A nanobody against the Peptoniphilus protease Prp

A tyrosine flanked by a glutamate and a lysine lies beneath this nanobody's second binding loop, CDR2, on the strands of its target, the ribosomal processing cysteine protease Prp from Peptoniphilus. All structures and outcomes here come from computation, not experiment.

Target sequence: MISIEIYKKDNLFFGFKSQGHADYSNGEYDIVCAGVSTLTQTLYFYLQDKGITDVEESQKQGYLYYKVKKNIEKPEVQAAFEFMLTGLELLKNNYSKYIKLKIMEVQND

Starting binder: EVQLLESGGGLVQPGGSLRLSCAASGRIDSTYNMAWFRQAPGKERELVSEILDDDIRAYADSVKGRFTISRDNSKNTLYLQMNSLKPEDTAVYYCNAIEVGGEDPVDYWGQGTLVTVSS

Numbering runs sequentially along each chain, not by an antibody scheme. The tyrosine is the target's Tyr7, and its neighbors are Glu5 and Lys17. The binder's CDR2 also pairs backbone to backbone with target Glu105 and Gln107, while CDR3 lies against target Lys60 and Tyr63. Each trial is compared with the baseline, the best design so far.

The first trial makes Leu52Phe in CDR2, and the predicted consequence for complex formation is a loss. The leucine only grazes target Tyr7 and Tyr65. An aromatic ring might seem a natural partner for them, but the variant has no reliable pose, so its contacts cannot tell us what changes.

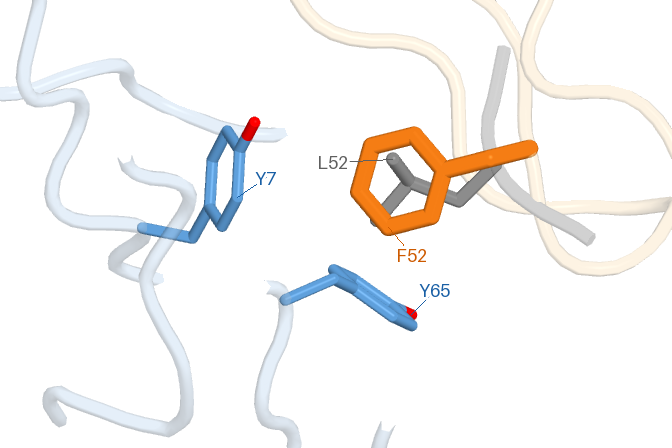
Leu52Phe near target Tyr7 and Tyr65, with the old side chain gray, the new one orange and target residues blue. The close-ups each come from a single predicted structure, whose polar contacts are dashed; a bond that most other predictions lack is treated as absent in the text.

Modeling suggests that, upon Leu52Tyr and Tyr59Lys in CDR2, the binder loses much of its affinity. The original Tyr59 packs against target Gln107 and forms a backbone hydrogen bond with Glu105. A lysine could in principle pair with that glutamate, but no convincing complex emerges, and the two mutations cannot be judged separately.

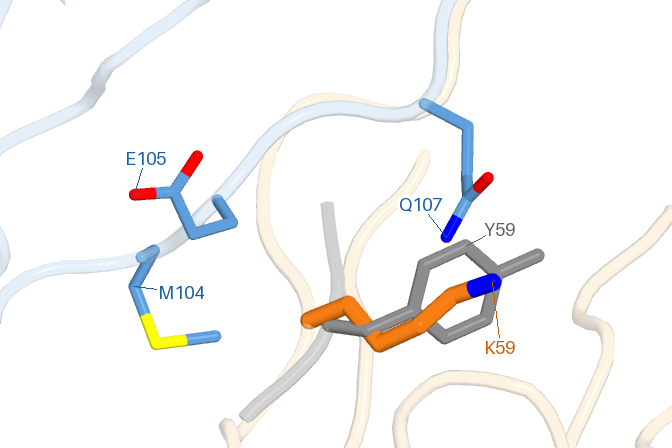
Tyr59Lys, laid onto the earlier pose, with target Met104, Glu105 and Gln107.

The Tyr59Val variant is assessed next, and its predicted binding is far weaker than the baseline's. Again the pose is uncertain. Valine can make the same backbone bond in principle, so the loss may reflect a short, branched side chain failing to cover target Gln107.

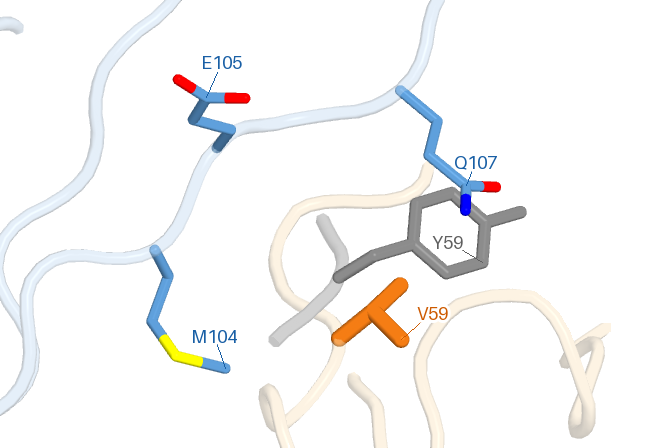
Tyr59Val beside target Met104, Glu105 and Gln107.

With Gly101Ile in CDR3, the modeled association seems to deteriorate. The glycine's backbone hydrogen-bonds to target Ser58, whereas the variant cannot be placed with confidence. Glycine permits close approaches and backbone angles that isoleucine disfavors, and this loop may need them.

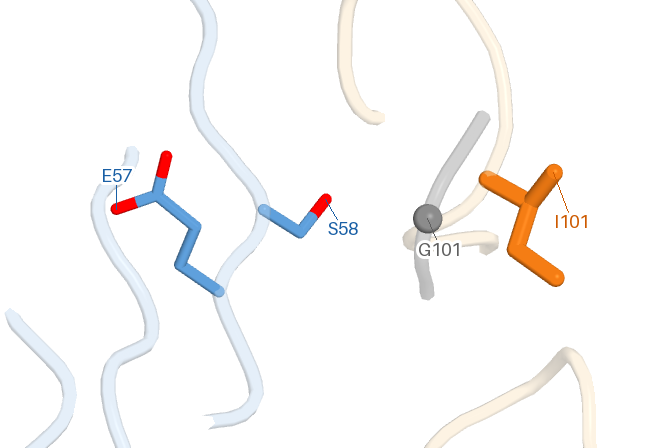
Gly101Ile, laid onto the earlier pose, with target Glu57 and Ser58.

For Pro105Ala in CDR3, the prediction is essentially no difference. Proline packs against target Lys60 and Tyr63, and its backbone hydrogen-bonds to Lys60. Alanine instead pairs with the backbone of target Gln59, while binder Gly101 bonds to target Glu57 and binder Asp107 forms a salt bridge with Lys60. The new contacts apparently offset the old, and proline stays.

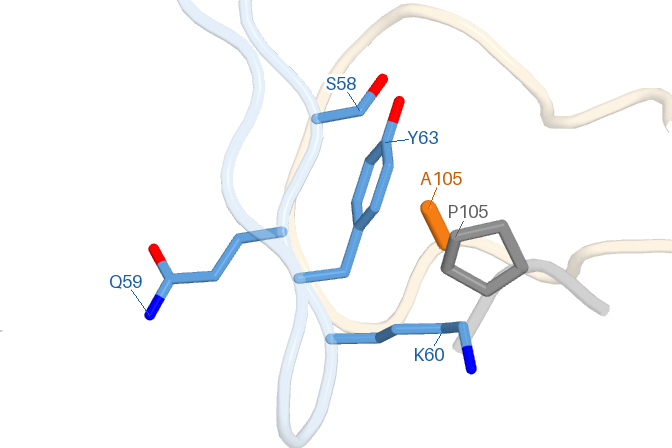
Pro105Ala with target Ser58, Gln59, Lys60 and Tyr63.

Upon Ile56Leu in CDR2, modeling suggests a large gain in affinity. Isoleucine packs only on target Val106, while leucine also reaches Lys9, Phe14 and Asn108. The two are isomers, but leucine branches farther from the backbone, which probably fits this largely nonpolar patch better. Elsewhere, CDR3 gains polar contacts with target Glu57 and Lys60, and binder Arg57 loses its salt bridge to target Asp109. This becomes the baseline.

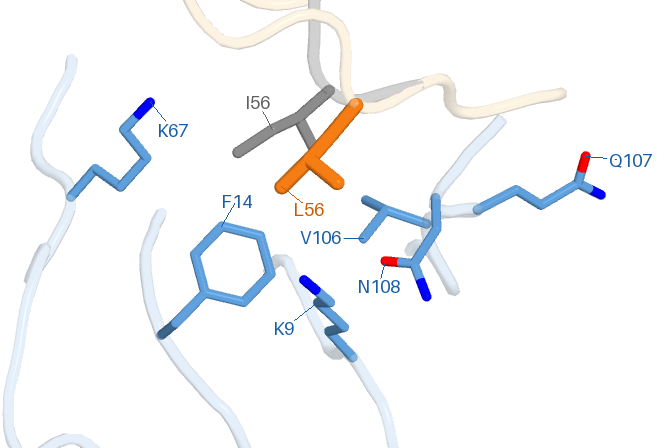
Ile56Leu among target Lys9, Phe14, Lys67, Val106, Gln107 and Asn108.

Next comes the Leu52Thr variant, whose computed binding is far weaker than the baseline's. Binder Leu52 now packs on target Tyr7, and threonine yields no dependable pose. Since both aromatic and small polar replacements fare poorly, the position seems to suit a medium-sized aliphatic side chain.

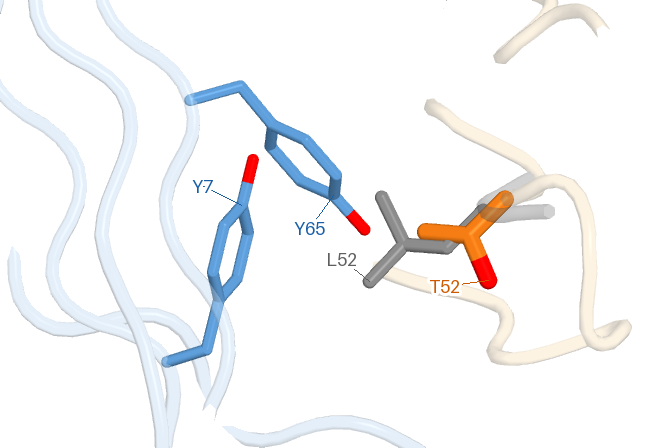
Leu52Thr, laid onto the earlier pose, with target Tyr7 and Tyr65.

With Arg57Tyr in CDR2 and Pro105Ser in CDR3, the predicted association worsens. Tyrosine keeps arginine's backbone pairing with target Gln107 and its packing on Asp109, but loses a hydrogen bond to the Asp109 backbone. Serine trades proline's contacts with target Gln59, Lys60 and Tyr63 for a hydrogen bond to Ser58, and CDR3 loses backbone bonds to target Glu57 and Gln59. A loosened CDR3 is a plausible cause, though neither mutation is isolated.

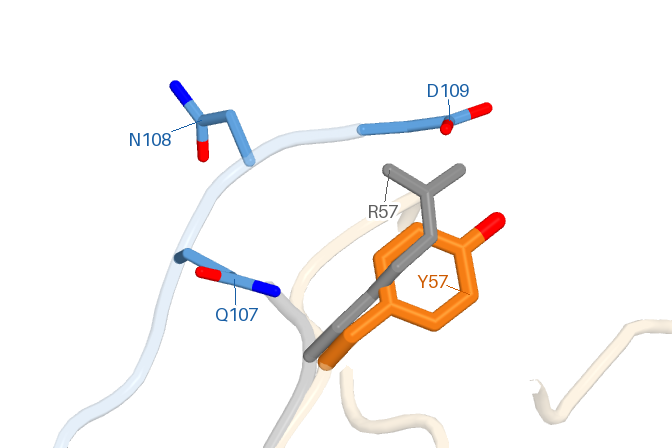
Arg57Tyr along target Gln107, Asn108 and Asp109.

Glu50Tyr in CDR2 brings a large predicted loss in complex formation. The glutamate sits uncomfortably near target Glu5, but it also packs on and hydrogen-bonds to Tyr7 and forms a salt bridge with Lys17. Tyrosine gives no trustworthy pose. Relieving the repulsion may be worth less than that salt bridge, or the ring may be too bulky.

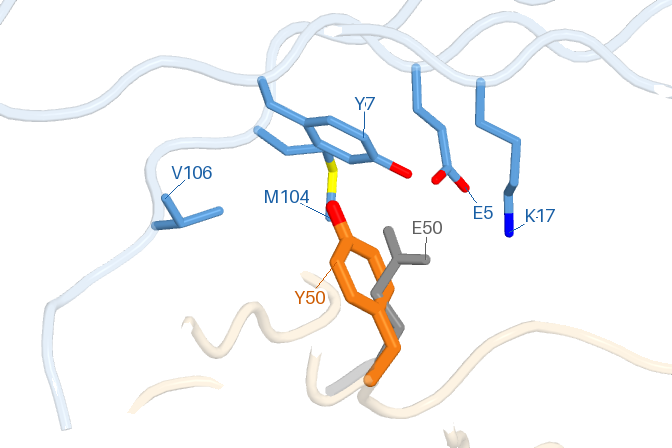
Glu50Tyr facing target Glu5, Tyr7, Lys17, Met104 and Val106.

Modeling suggests that the binder retains its affinity upon Ile98Leu in CDR3. Both side chains pack on target Tyr63, but the pose shifts. Binder framework residues 44 to 46 gain contacts with target Lys100 and Lys102, while the binder's loops lose packing on target Tyr7, Glu56 and Tyr65. The exchange appears even, and the baseline is unchanged.

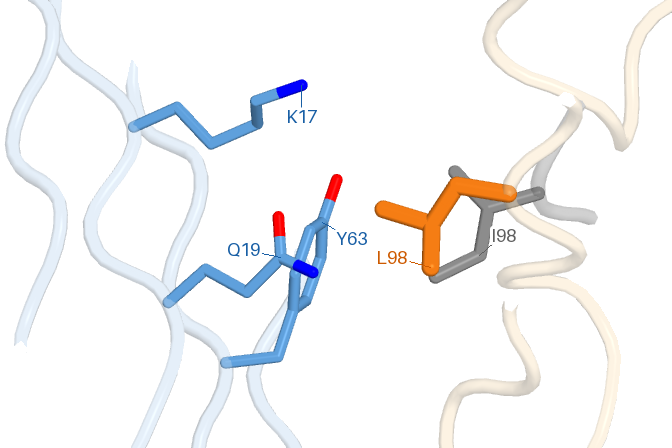
Ile98Leu with target Lys17, Gln19 and Tyr63, the old binder laid onto the new pose.

For the Asp54Arg variant, another CDR2 change, predicted binding falls far below the baseline's. Aspartate forms a salt bridge with target Lys67, whereas arginine finds no lasting partner, and CDR3 loses several contacts too. Placing a positive charge beside that lysine is a likely cause.

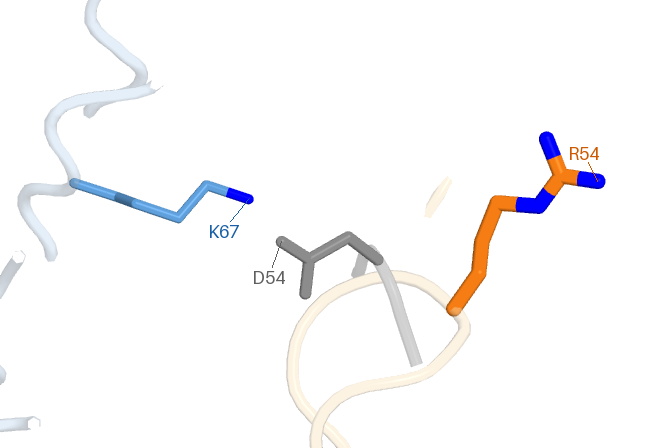
Asp54Arg near target Lys67.

With Glu50Arg and Leu56Ile, the modeled association deteriorates sharply, and no pose is well defined. Arginine might complement target Glu5, but it would also face Lys17. Reverting binder position 56 undoes an earlier large gain, so this trial cannot measure the cost of the charge reversal.

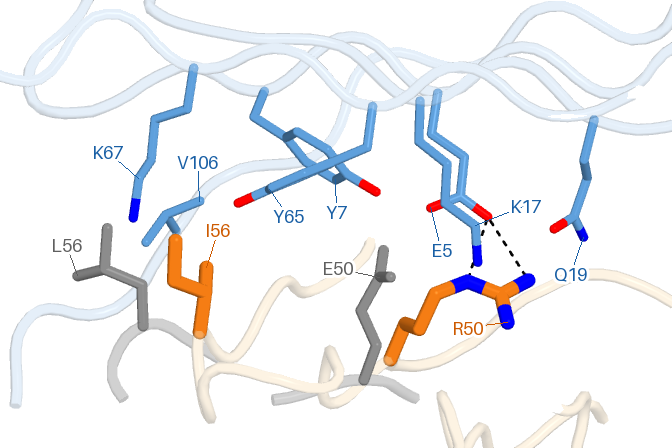
Glu50Arg and Leu56Ile with target Glu5, Tyr7, Lys17, Gln19, Tyr65, Lys67 and Val106.

Combining Ala58Ile in CDR2 with Pro105Phe in CDR3 gives a predicted loss. Isoleucine extends alanine's packing on target Met104 to Tyr7 and Val106, but binder Glu50 stops packing on Tyr7. Phenylalanine keeps the backbone bond to target Lys60 without any of proline's packing, and CDR3 loses bonds to target Glu57 and Ser58. Either larger side chain could be disturbing its neighbors.

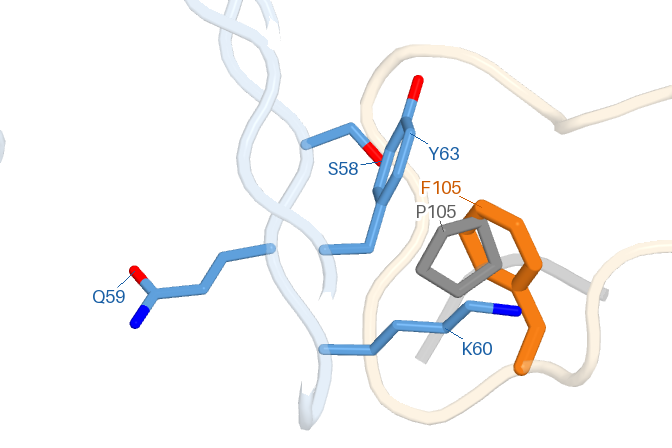
Pro105Phe with target Ser58, Gln59, Lys60 and Tyr63.

Upon Glu50Met, the binder is modeled to lose much of its affinity. Methionine still packs on target Tyr7 and removes the repulsion with Glu5, but it forms neither the hydrogen bond to Tyr7 nor the salt bridge to Lys17. Binder Leu52 and CDR3 also lose contacts. Because methionine is close to glutamate in size, this points to the carboxylate as the feature all three replacements lack.

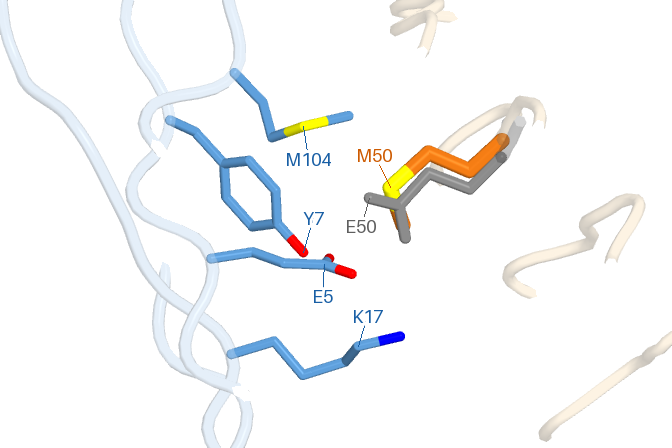
Glu50Met beside target Glu5, Tyr7, Lys17 and Met104.

The next variant carries Asn33Glu in CDR1 and Asp53Pro in CDR2, and its predicted binding is stronger than the baseline's. Asparagine packs on target Tyr65, whereas glutamate forms a salt bridge with Lys17 and a hydrogen bond with Tyr63. Proline only brushes Tyr63, giving up aspartate's bonds to target Tyr65 and Lys67 but also its repulsion with Glu56. The pose shifts: binder Glu50 leaves target Tyr7, binder Ile98 slips off Tyr63, and binder Asp54 approaches Glu56. A second acid at Lys17 and a stiffer CDR2 could each help, and both mutations enter the baseline.

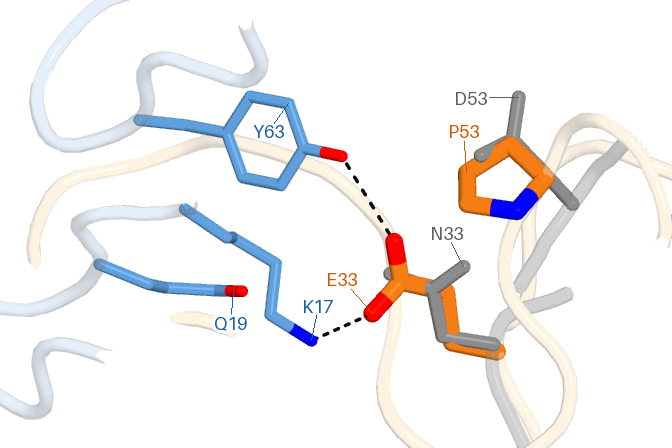
Asn33Glu and Asp53Pro with target Lys17, Gln19 and Tyr63, the old binder laid onto the new pose.

With Asp104Glu in CDR3, the computed association seems to hold. Aspartate has no stable target contact in this baseline, and the longer glutamate just reaches target Gln61. Binder Glu50 regains its hydrogen bond to target Tyr7, without evident benefit. Position 104 looks peripheral, and aspartate stays.

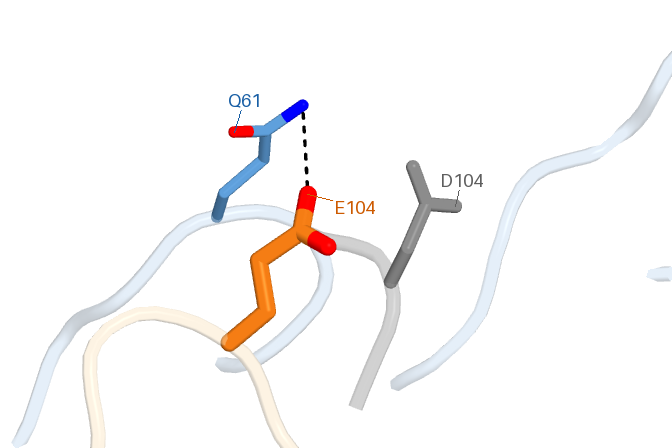
Asp104Glu near target Gln61, the old binder laid onto the new pose.

Arg57Met makes little predicted difference to complex formation and is not kept. Methionine loses arginine's packing and salt bridge with target Asp109 but preserves the backbone pairing with Gln107. The main chain therefore seems to matter more here than the charge.

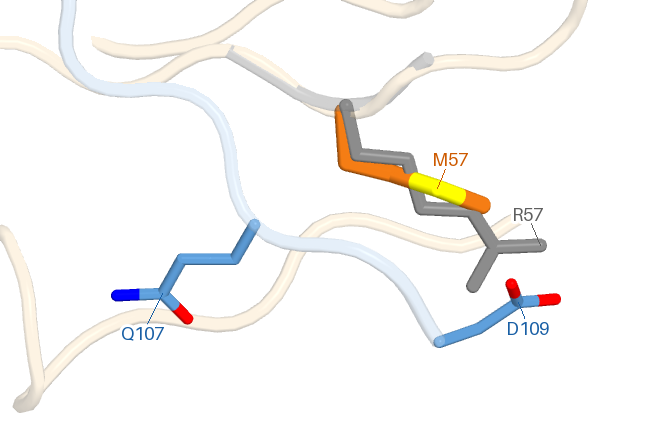
Arg57Met beside target Gln107 and Asp109.

Modeling suggests that affinity is retained upon Asp54Tyr and Tyr59Arg. Tyrosine at 54 gives up the salt bridge to target Lys67 and the repulsion with Glu56, packing instead on Glu56 and Tyr65 and hydrogen-bonding to the Glu57 backbone. Arginine at 59 keeps the backbone bond to target Glu105 and the packing on Gln107. So the Lys67 bridge appears replaceable, and a long side chain may suffice at 59, although opposing effects could be canceling. The baseline stands.

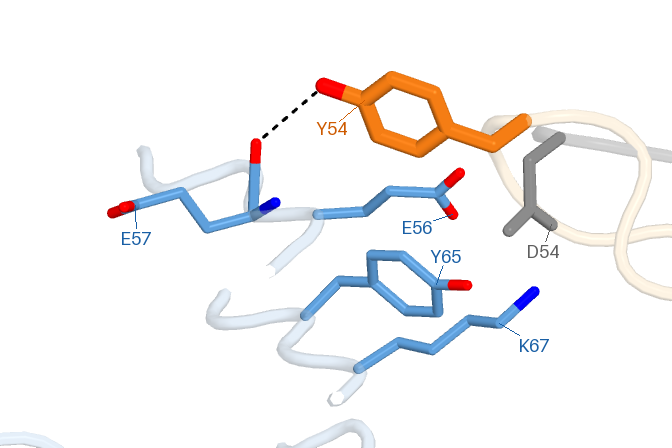
Asp54Tyr with target Glu56, Glu57, Tyr65 and Lys67.

The Ile98Leu variant is assessed again on the current baseline, and its predicted binding is stronger. Isoleucine now only skims target Gln19, while leucine restores packing on Tyr63. Binder Asp104 and Pro105 also settle against target Gln61 and Gly62. The earlier neutral result makes sense if leucine helps only once the shifted pose has drawn isoleucine away from Tyr63. The mutation is kept.

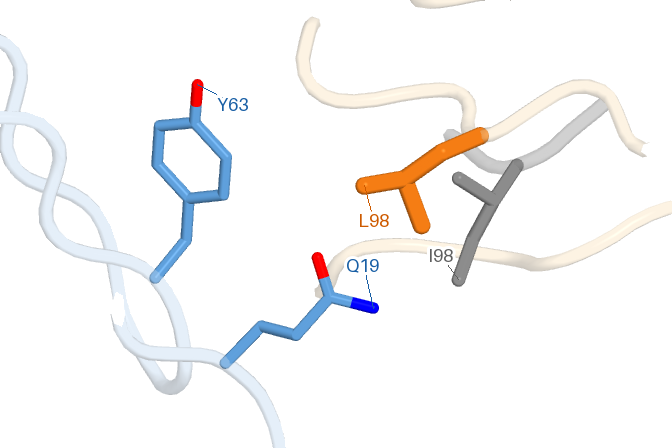
Ile98Leu with target Gln19 and Tyr63.

That design is the best overall. It carries Asn33Glu, Asp53Pro, Ile56Leu and Ile98Leu, has a confidently modeled interface, and is predicted to bind far better than the starting nanobody.

Final binder: EVQLLESGGGLVQPGGSLRLSCAASGRIDSTYEMAWFRQAPGKERELVSEILPDDLRAYADSVKGRFTISRDNSKNTLYLQMNSLKPEDTAVYYCNALEVGGEDPVDYWGQGTLVTVSS

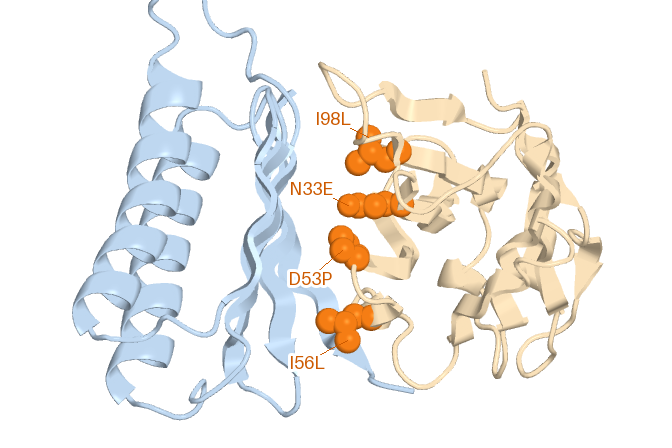
The final complex, with the target pale blue, the binder pale orange and the mutated side chains as orange spheres.

Against this target, the predictions favor acidic side chains around target Lys17: glutamate at binder position 50, despite nearby target Glu5, and at 33, a mutation tested only alongside Pro53. They favor leucine at three nonpolar contacts, with binder 52 on target Tyr7, 56 on Phe14 and Val106, and 98 on Tyr63. Binder positions 57 and 59 pair with the backbone of target Gln107 and Glu105, and 59 appears to need a side chain long enough to pack on Gln107. The binder framework, never mutated here, adds salt bridges to target Lys100, Lys102 and Glu105.

There is some latitude at binder positions 57 and 104, and for alanine at 105. The predictions disfavor removing the acid at 50, aromatic or small polar residues at 52, a positive charge at 54 beside target Lys67, valine at 59, and bulk in place of the binder's Gly101.